# Designing a minibinder against ribosomal protein mL53

The target is large ribosomal subunit protein mL53 from Fukomys damarensis.

Target sequence: MAAAMARLGLRSIKEVRVQFCPFEKNVESTRTFLQAVSSEKVRSTNLNCTVIVDVRHDGSEPCVDVLFGDGHRLIMRSAHLTAQEMFVAFASHVQARSSAGNGEKSEAGTGR

Starting binder: SPEEDMRKYLSTLRMLKNLVLANKRLARRKGVPSRFRVRFPEKPKSPLMRELKRRIEALQREQ

A model of the two together, with the target as the first chain:
């Protein structure tokens, strides 16, 4: 997961907020995602990306909130997602931002 | 069980401590401030959890 996330890079992301209550049973996917996004290889792709971990004691469900540089926001209610499902959603949104920001003109050429 | 829940909680806090330290070291090597932060909304209930929170907060402060 971390290696694949590093290949995508965090360049399009302004902030990742990870909220969870460590007492809750459905937090393993959130922990796994957090470890991946916070790893050295992934963080090195964009050190201006802020990662905030909110530790809760109130029994609230885990949540991962990704704010992109273009203002778009991906919110994952991770209690119901596996780590792989979270990565797939994350990768899809990162890819969309990269294509929209950098490659949006790939089909603007004539003849396609 | 309550004991398993406590172990999981402490394991999580130790994981967070290690991430704060690793990200501080990475940021230091690159000459920038660390943008990895852990926040606690209220005081943790047990003395051990309060100590781990204190250590995380201390690691996040600038020298």

All structures and binding effects here are computed rather than measured, so they may be mistaken.

## Mutant 1

Suppose the starting binder takes the replacement F36E. Is that an upgrade for binding?

No, it is a predicted downgrade. On the binder's strand, F36 rests against target S38, V51 and V53. Glutamate hydrogen-bonds to S38 and forms a salt bridge with target R43, but loses V53. The polar links apparently cannot repay the cost of putting a charge beside valines.

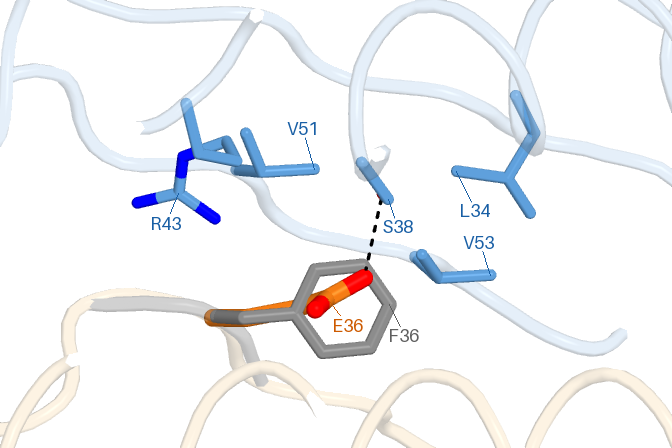
F36E, with the old side chain gray, the new one orange, and target S38, R43, V51 and V53 blue. Each close-up shows one of several predicted models, with close polar atoms joined by dashes; the text counts only contacts that most of the models share.

## Mutant 2

What does L26A do to complex formation?

It is predicted to change little. L26, in the binder's first helix, touches target E40, R43 and L47, while alanine reaches only E40. Gains elsewhere, including a salt bridge from binder R25 to E40, may compensate. The starting design remains the incumbent.

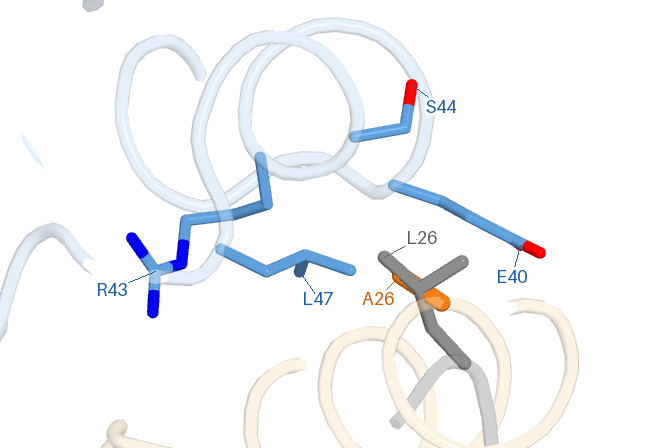
L26A beside target E40, R43 and L47.

## Mutant 3

Do Y9H, L16D and F36V together strengthen binding?

No, predicted binding is far weaker. Binder H9 keeps target F23 but loses the tyrosine's contacts with target P22 and H57. Binder D16 hardly reaches target V53, and V36 gives up most of the phenylalanine's packing. Lost nonpolar contact is a likely cause, though no single replacement can be blamed.

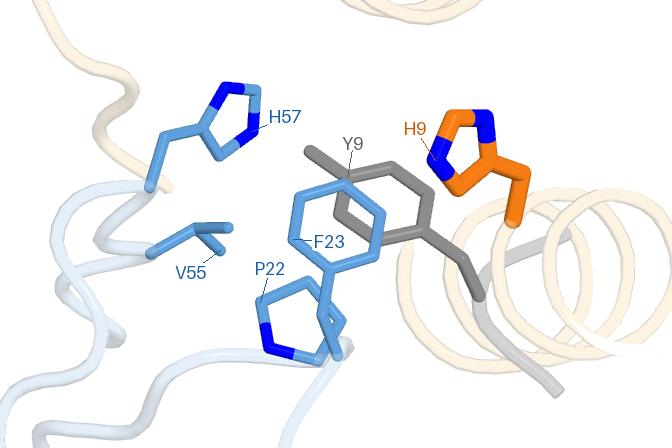
Y9H beside target P22, F23 and H57.

## Mutant 4

Does the L16N mutant retain, exceed or fall short of the incumbent's binding?

It falls short in the prediction. L16, in the binder's first helix, leans on target V53, whereas asparagine only grazes target L34, V53 and V55. A polar amide probably suits this greasy patch poorly.

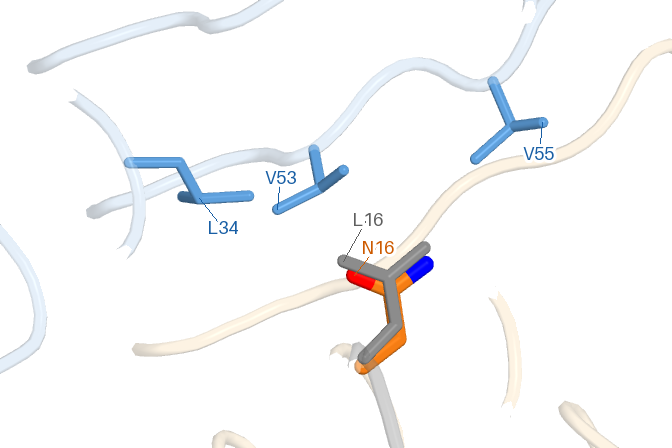
L16N beside target L34, V53 and V55.

## Mutant 5

Would swapping in R37M be an upgrade?

No, the prediction is more of a wash, and R37 stays. Either residue pairs the binder's strand with target V51 and V53 through backbone hydrogen bonds, which may explain why the side chain matters little.

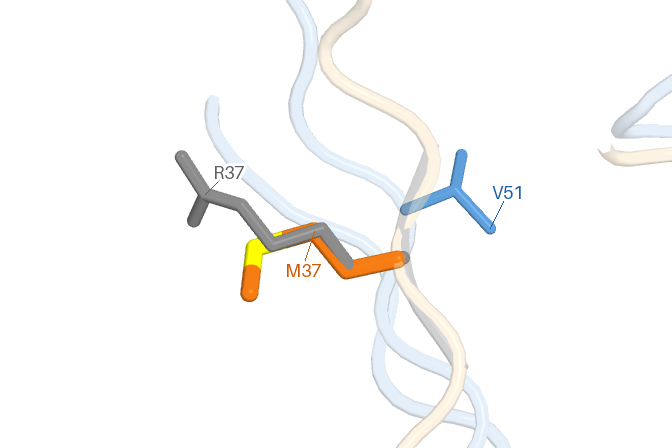
R37M beside target V51.

## Mutant 6

How does L26R affect complex formation?

Complex formation is predicted to be disfavoured. Arginine forms a salt bridge with target E40, but leaves target L47 and brings positive charge close to target R43. Binder N23 also loses its hydrogen bond to target S38. Since alanine is tolerated here, repulsion is a likelier cause than lost packing.

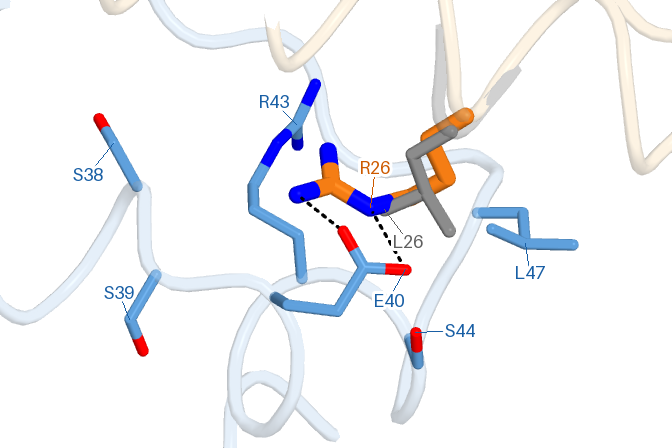
L26R beside target S38, E40, R43 and L47.

## Mutant 7

Does F36L strengthen binding to the target?

No, modelled binding stays about the same, and F36 is kept. Leucine holds target V51 while letting go of target S38 and V53. Set against the glutamate result, this suggests that hydrophobic character matters more here than an aromatic ring.

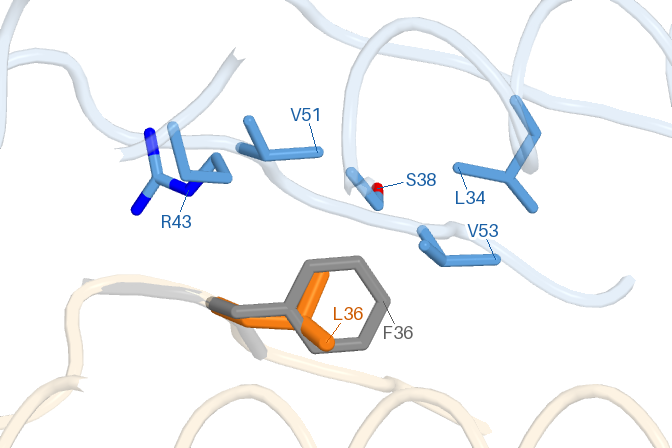
F36L beside target S38, V51 and V53.

## Mutant 8

Does L19F match, exceed or fall short of the incumbent's binding?

It is predicted to exceed it, and becomes the incumbent. In the binder's first helix, L19 contacts target L34 and S38, while phenylalanine lies against target Q35 and S38. The ring may cover this target helix better, though other shifts could contribute, including a new hydrogen bond from binder T12 to target R31.

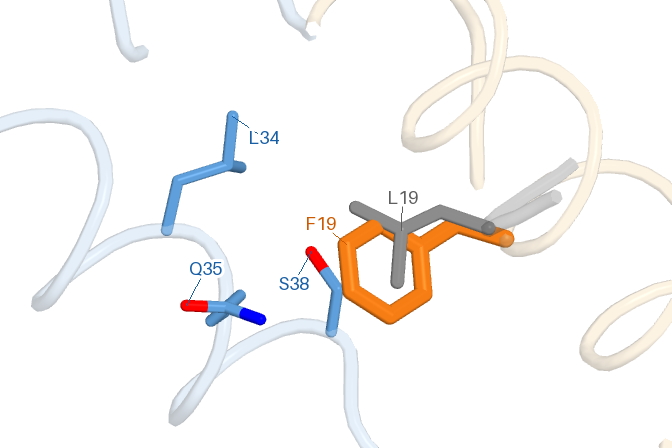
L19F beside target L34, Q35 and S38.

## Mutant 9

Suppose R39T is added. Is that an upgrade?

Yes, it is a predicted upgrade and is carried forward. On the binder's strand, R39 touches target I52 and forms a salt bridge with target D54, but sits near the like charge of target R17. Threonine gives these up, keeps the backbone pairing with target V53 and V55, and adds a hydrogen bond to the V53 backbone. That bond and relief from repulsion plausibly outweigh the losses.

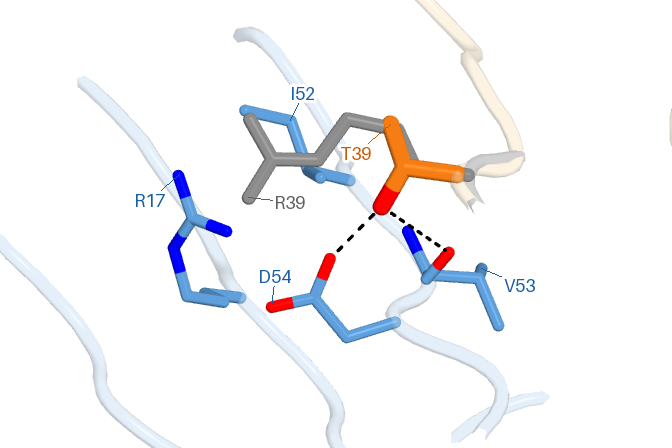
R39T beside target R17, I52, V53 and D54.

## Mutant 10

What do K8M, L13F and F19L together do to complex formation?

Complex formation is predicted to be favoured, and all three enter the incumbent. Within the binder's first helix, M8 keeps the lysine's contact with target F23 but not its hydrogen bond. Position 13 has no lasting target contact before or after. The restored L19 touches target L34, Q35 and S38, just as phenylalanine does. These contacts do not explain the gain, and no replacement can be credited alone.

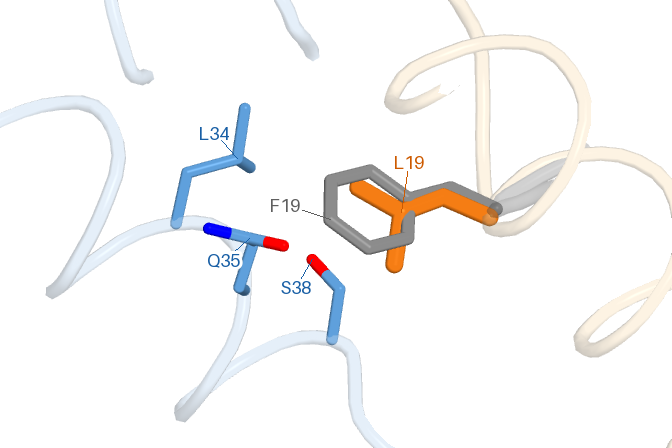
F19L beside target L34, Q35 and S38.

## Mutant 11

Does L26K strengthen binding?

No, computed binding gets weaker. Leucine spans target E40, R43 and L47, but lysine contacts only R43. As with arginine, a positive charge beside R43 seems unwelcome.

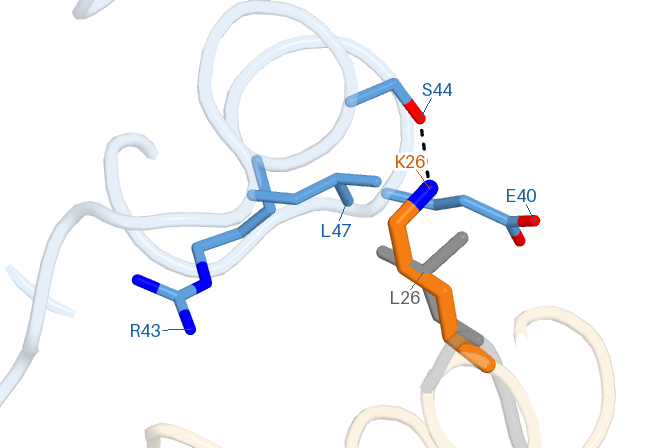
L26K beside target E40, R43 and L47.

## Mutant 12

Does Y9R retain, exceed or fall short of the incumbent's binding?

It is expected to fall short. Both side chains touch target F23, but with arginine present, neighbouring binder M8 loses its own contact there. Tyrosine may be better at organising nonpolar packing around this target loop.

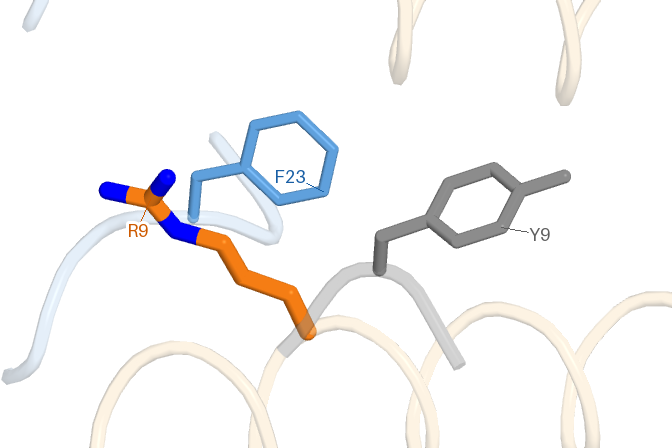
Y9R beside target F23.

## Mutant 13

Suppose L52K is swapped in. Would binding improve?

No, this is a large predicted downgrade. L52, in the binder's second helix, only brushes target V55. Lysine reaches target F23, while binder L48 loses F23 and binder S46 loses target H57. The leucine may support the binder's own fold, which a charge could disturb.

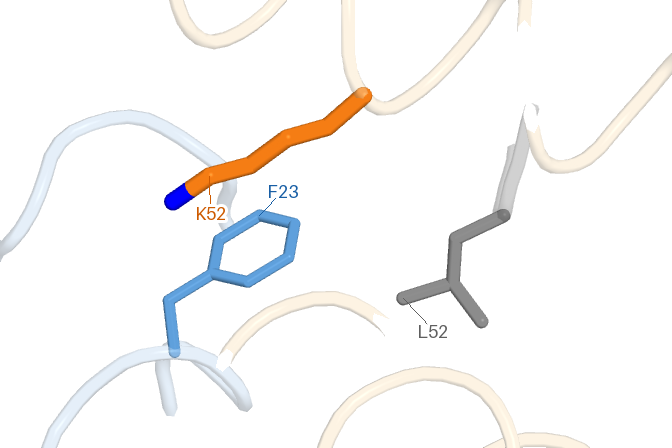
L52K beside target F23, with the old binder laid onto the new pose.

## Mutant 14

How do D5E, M15F and R37T together affect complex formation?

They are predicted to leave it about the same, and none is kept. Binder E5 meets target F23 more fully than aspartate does, F15 adds target L34 to the methionine's contacts with R31 and Q35, and binder T37 preserves the strand pairing. Binder T12 loses its hydrogen bond to target R31, so gains and losses may cancel.

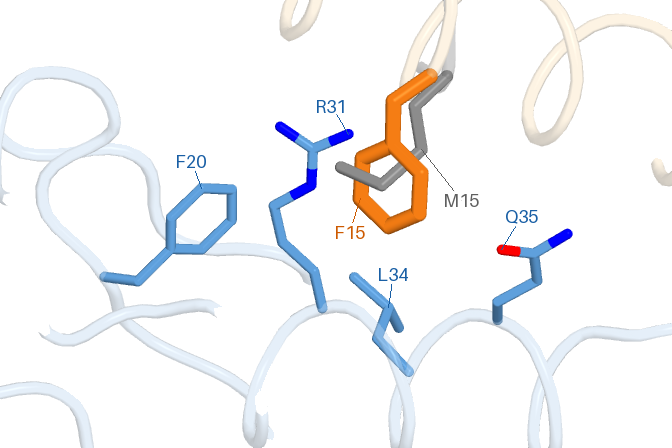
M15F beside target R31, L34 and Q35.

## Mutant 15

Does P41L tighten binding?

No, predicted binding hardly moves, and P41 stays. This binder loop proline skims target V55, R56 and H57, while leucine settles against target R56, H57 and D58. Binder S46 and M49 lose contact with target H57 and V55 respectively, perhaps offsetting the gain.

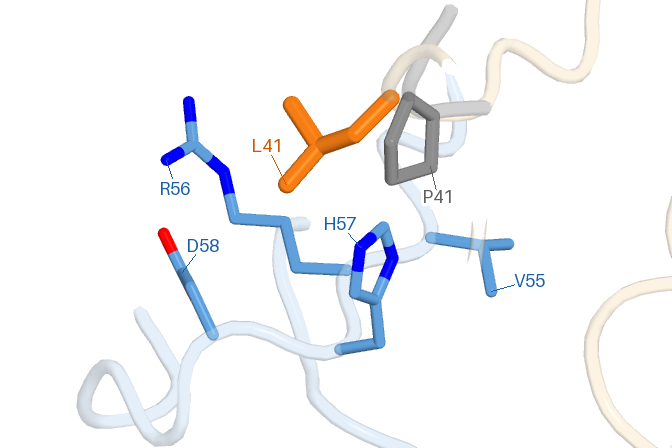
P41L beside target V55, R56, H57 and D58.

## Mutant 16

With E4S, L16W and F36Y, does the binder retain, exceed or fall short of the incumbent's binding?

It is predicted to fall short. Serine drops the salt bridge from binder E4 to target K25. Tryptophan reaches target F20, P22, L34, V53 and V55, where leucine makes only glancing contact. Tyrosine gains a hydrogen bond to target S38 but loses V53. Crowding or the lost salt bridge could be responsible, but the effects cannot be separated.

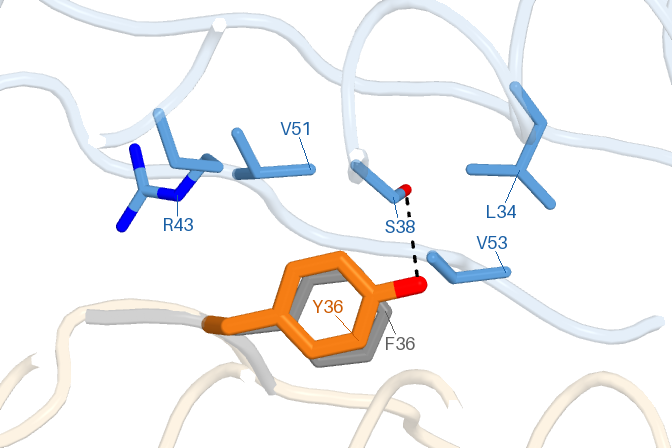
F36Y beside target S38, V51 and V53.

## What the target wants

The best design is mutant 10, which differs from the start by K8M, L13F and R39T and is predicted to bind far better.

Final binder: SPEEDMRMYLSTFRMLKNLVLANKRLARRKGVPSRFRVTFPEKPKSPLMRELKRRIEALQREQ

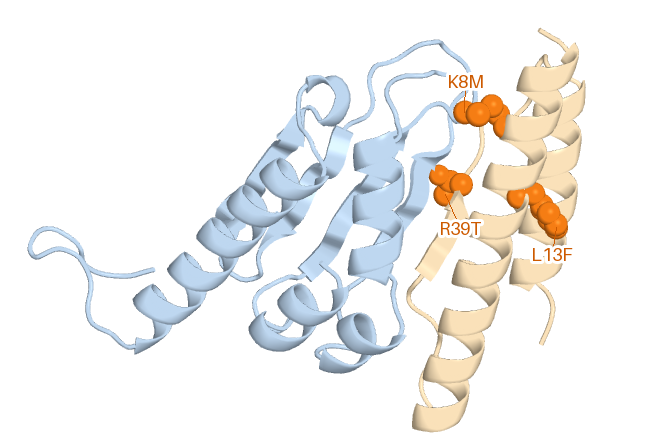
The final complex, with the target pale blue, the binder pale orange and the side chains that differ from the start as orange spheres.

The predictions favour a binder whose backbone at positions 35, 37 and 39 pairs with target V51, V53 and V55. Position 37 tolerates other side chains, while 39 does better with threonine than with arginine near target R17. Position 36 suits a sizeable hydrophobic residue, either phenylalanine or leucine.

Along the binder's first helix, the favoured design sets M8 and Y9 against target F23, and M15 and L19 against the target helix spanning R31 to S38. Polar links accompany them: binder S11 and T12 to target R31, binder N23 to target S38 and R43, and salt bridges from binder E4 and R29 to target K25 and E40. The binder's second helix adds nonpolar L48 and M49 around target F23.

The predictions also favour keeping leucine at binder positions 16 and 52, despite their light contact with the target. They disfavour positive charge at 9, 26 and especially 52, a polar amide at 16, and an acid at 36. Extra contacts or a new salt bridge do not by themselves ensure better predicted binding.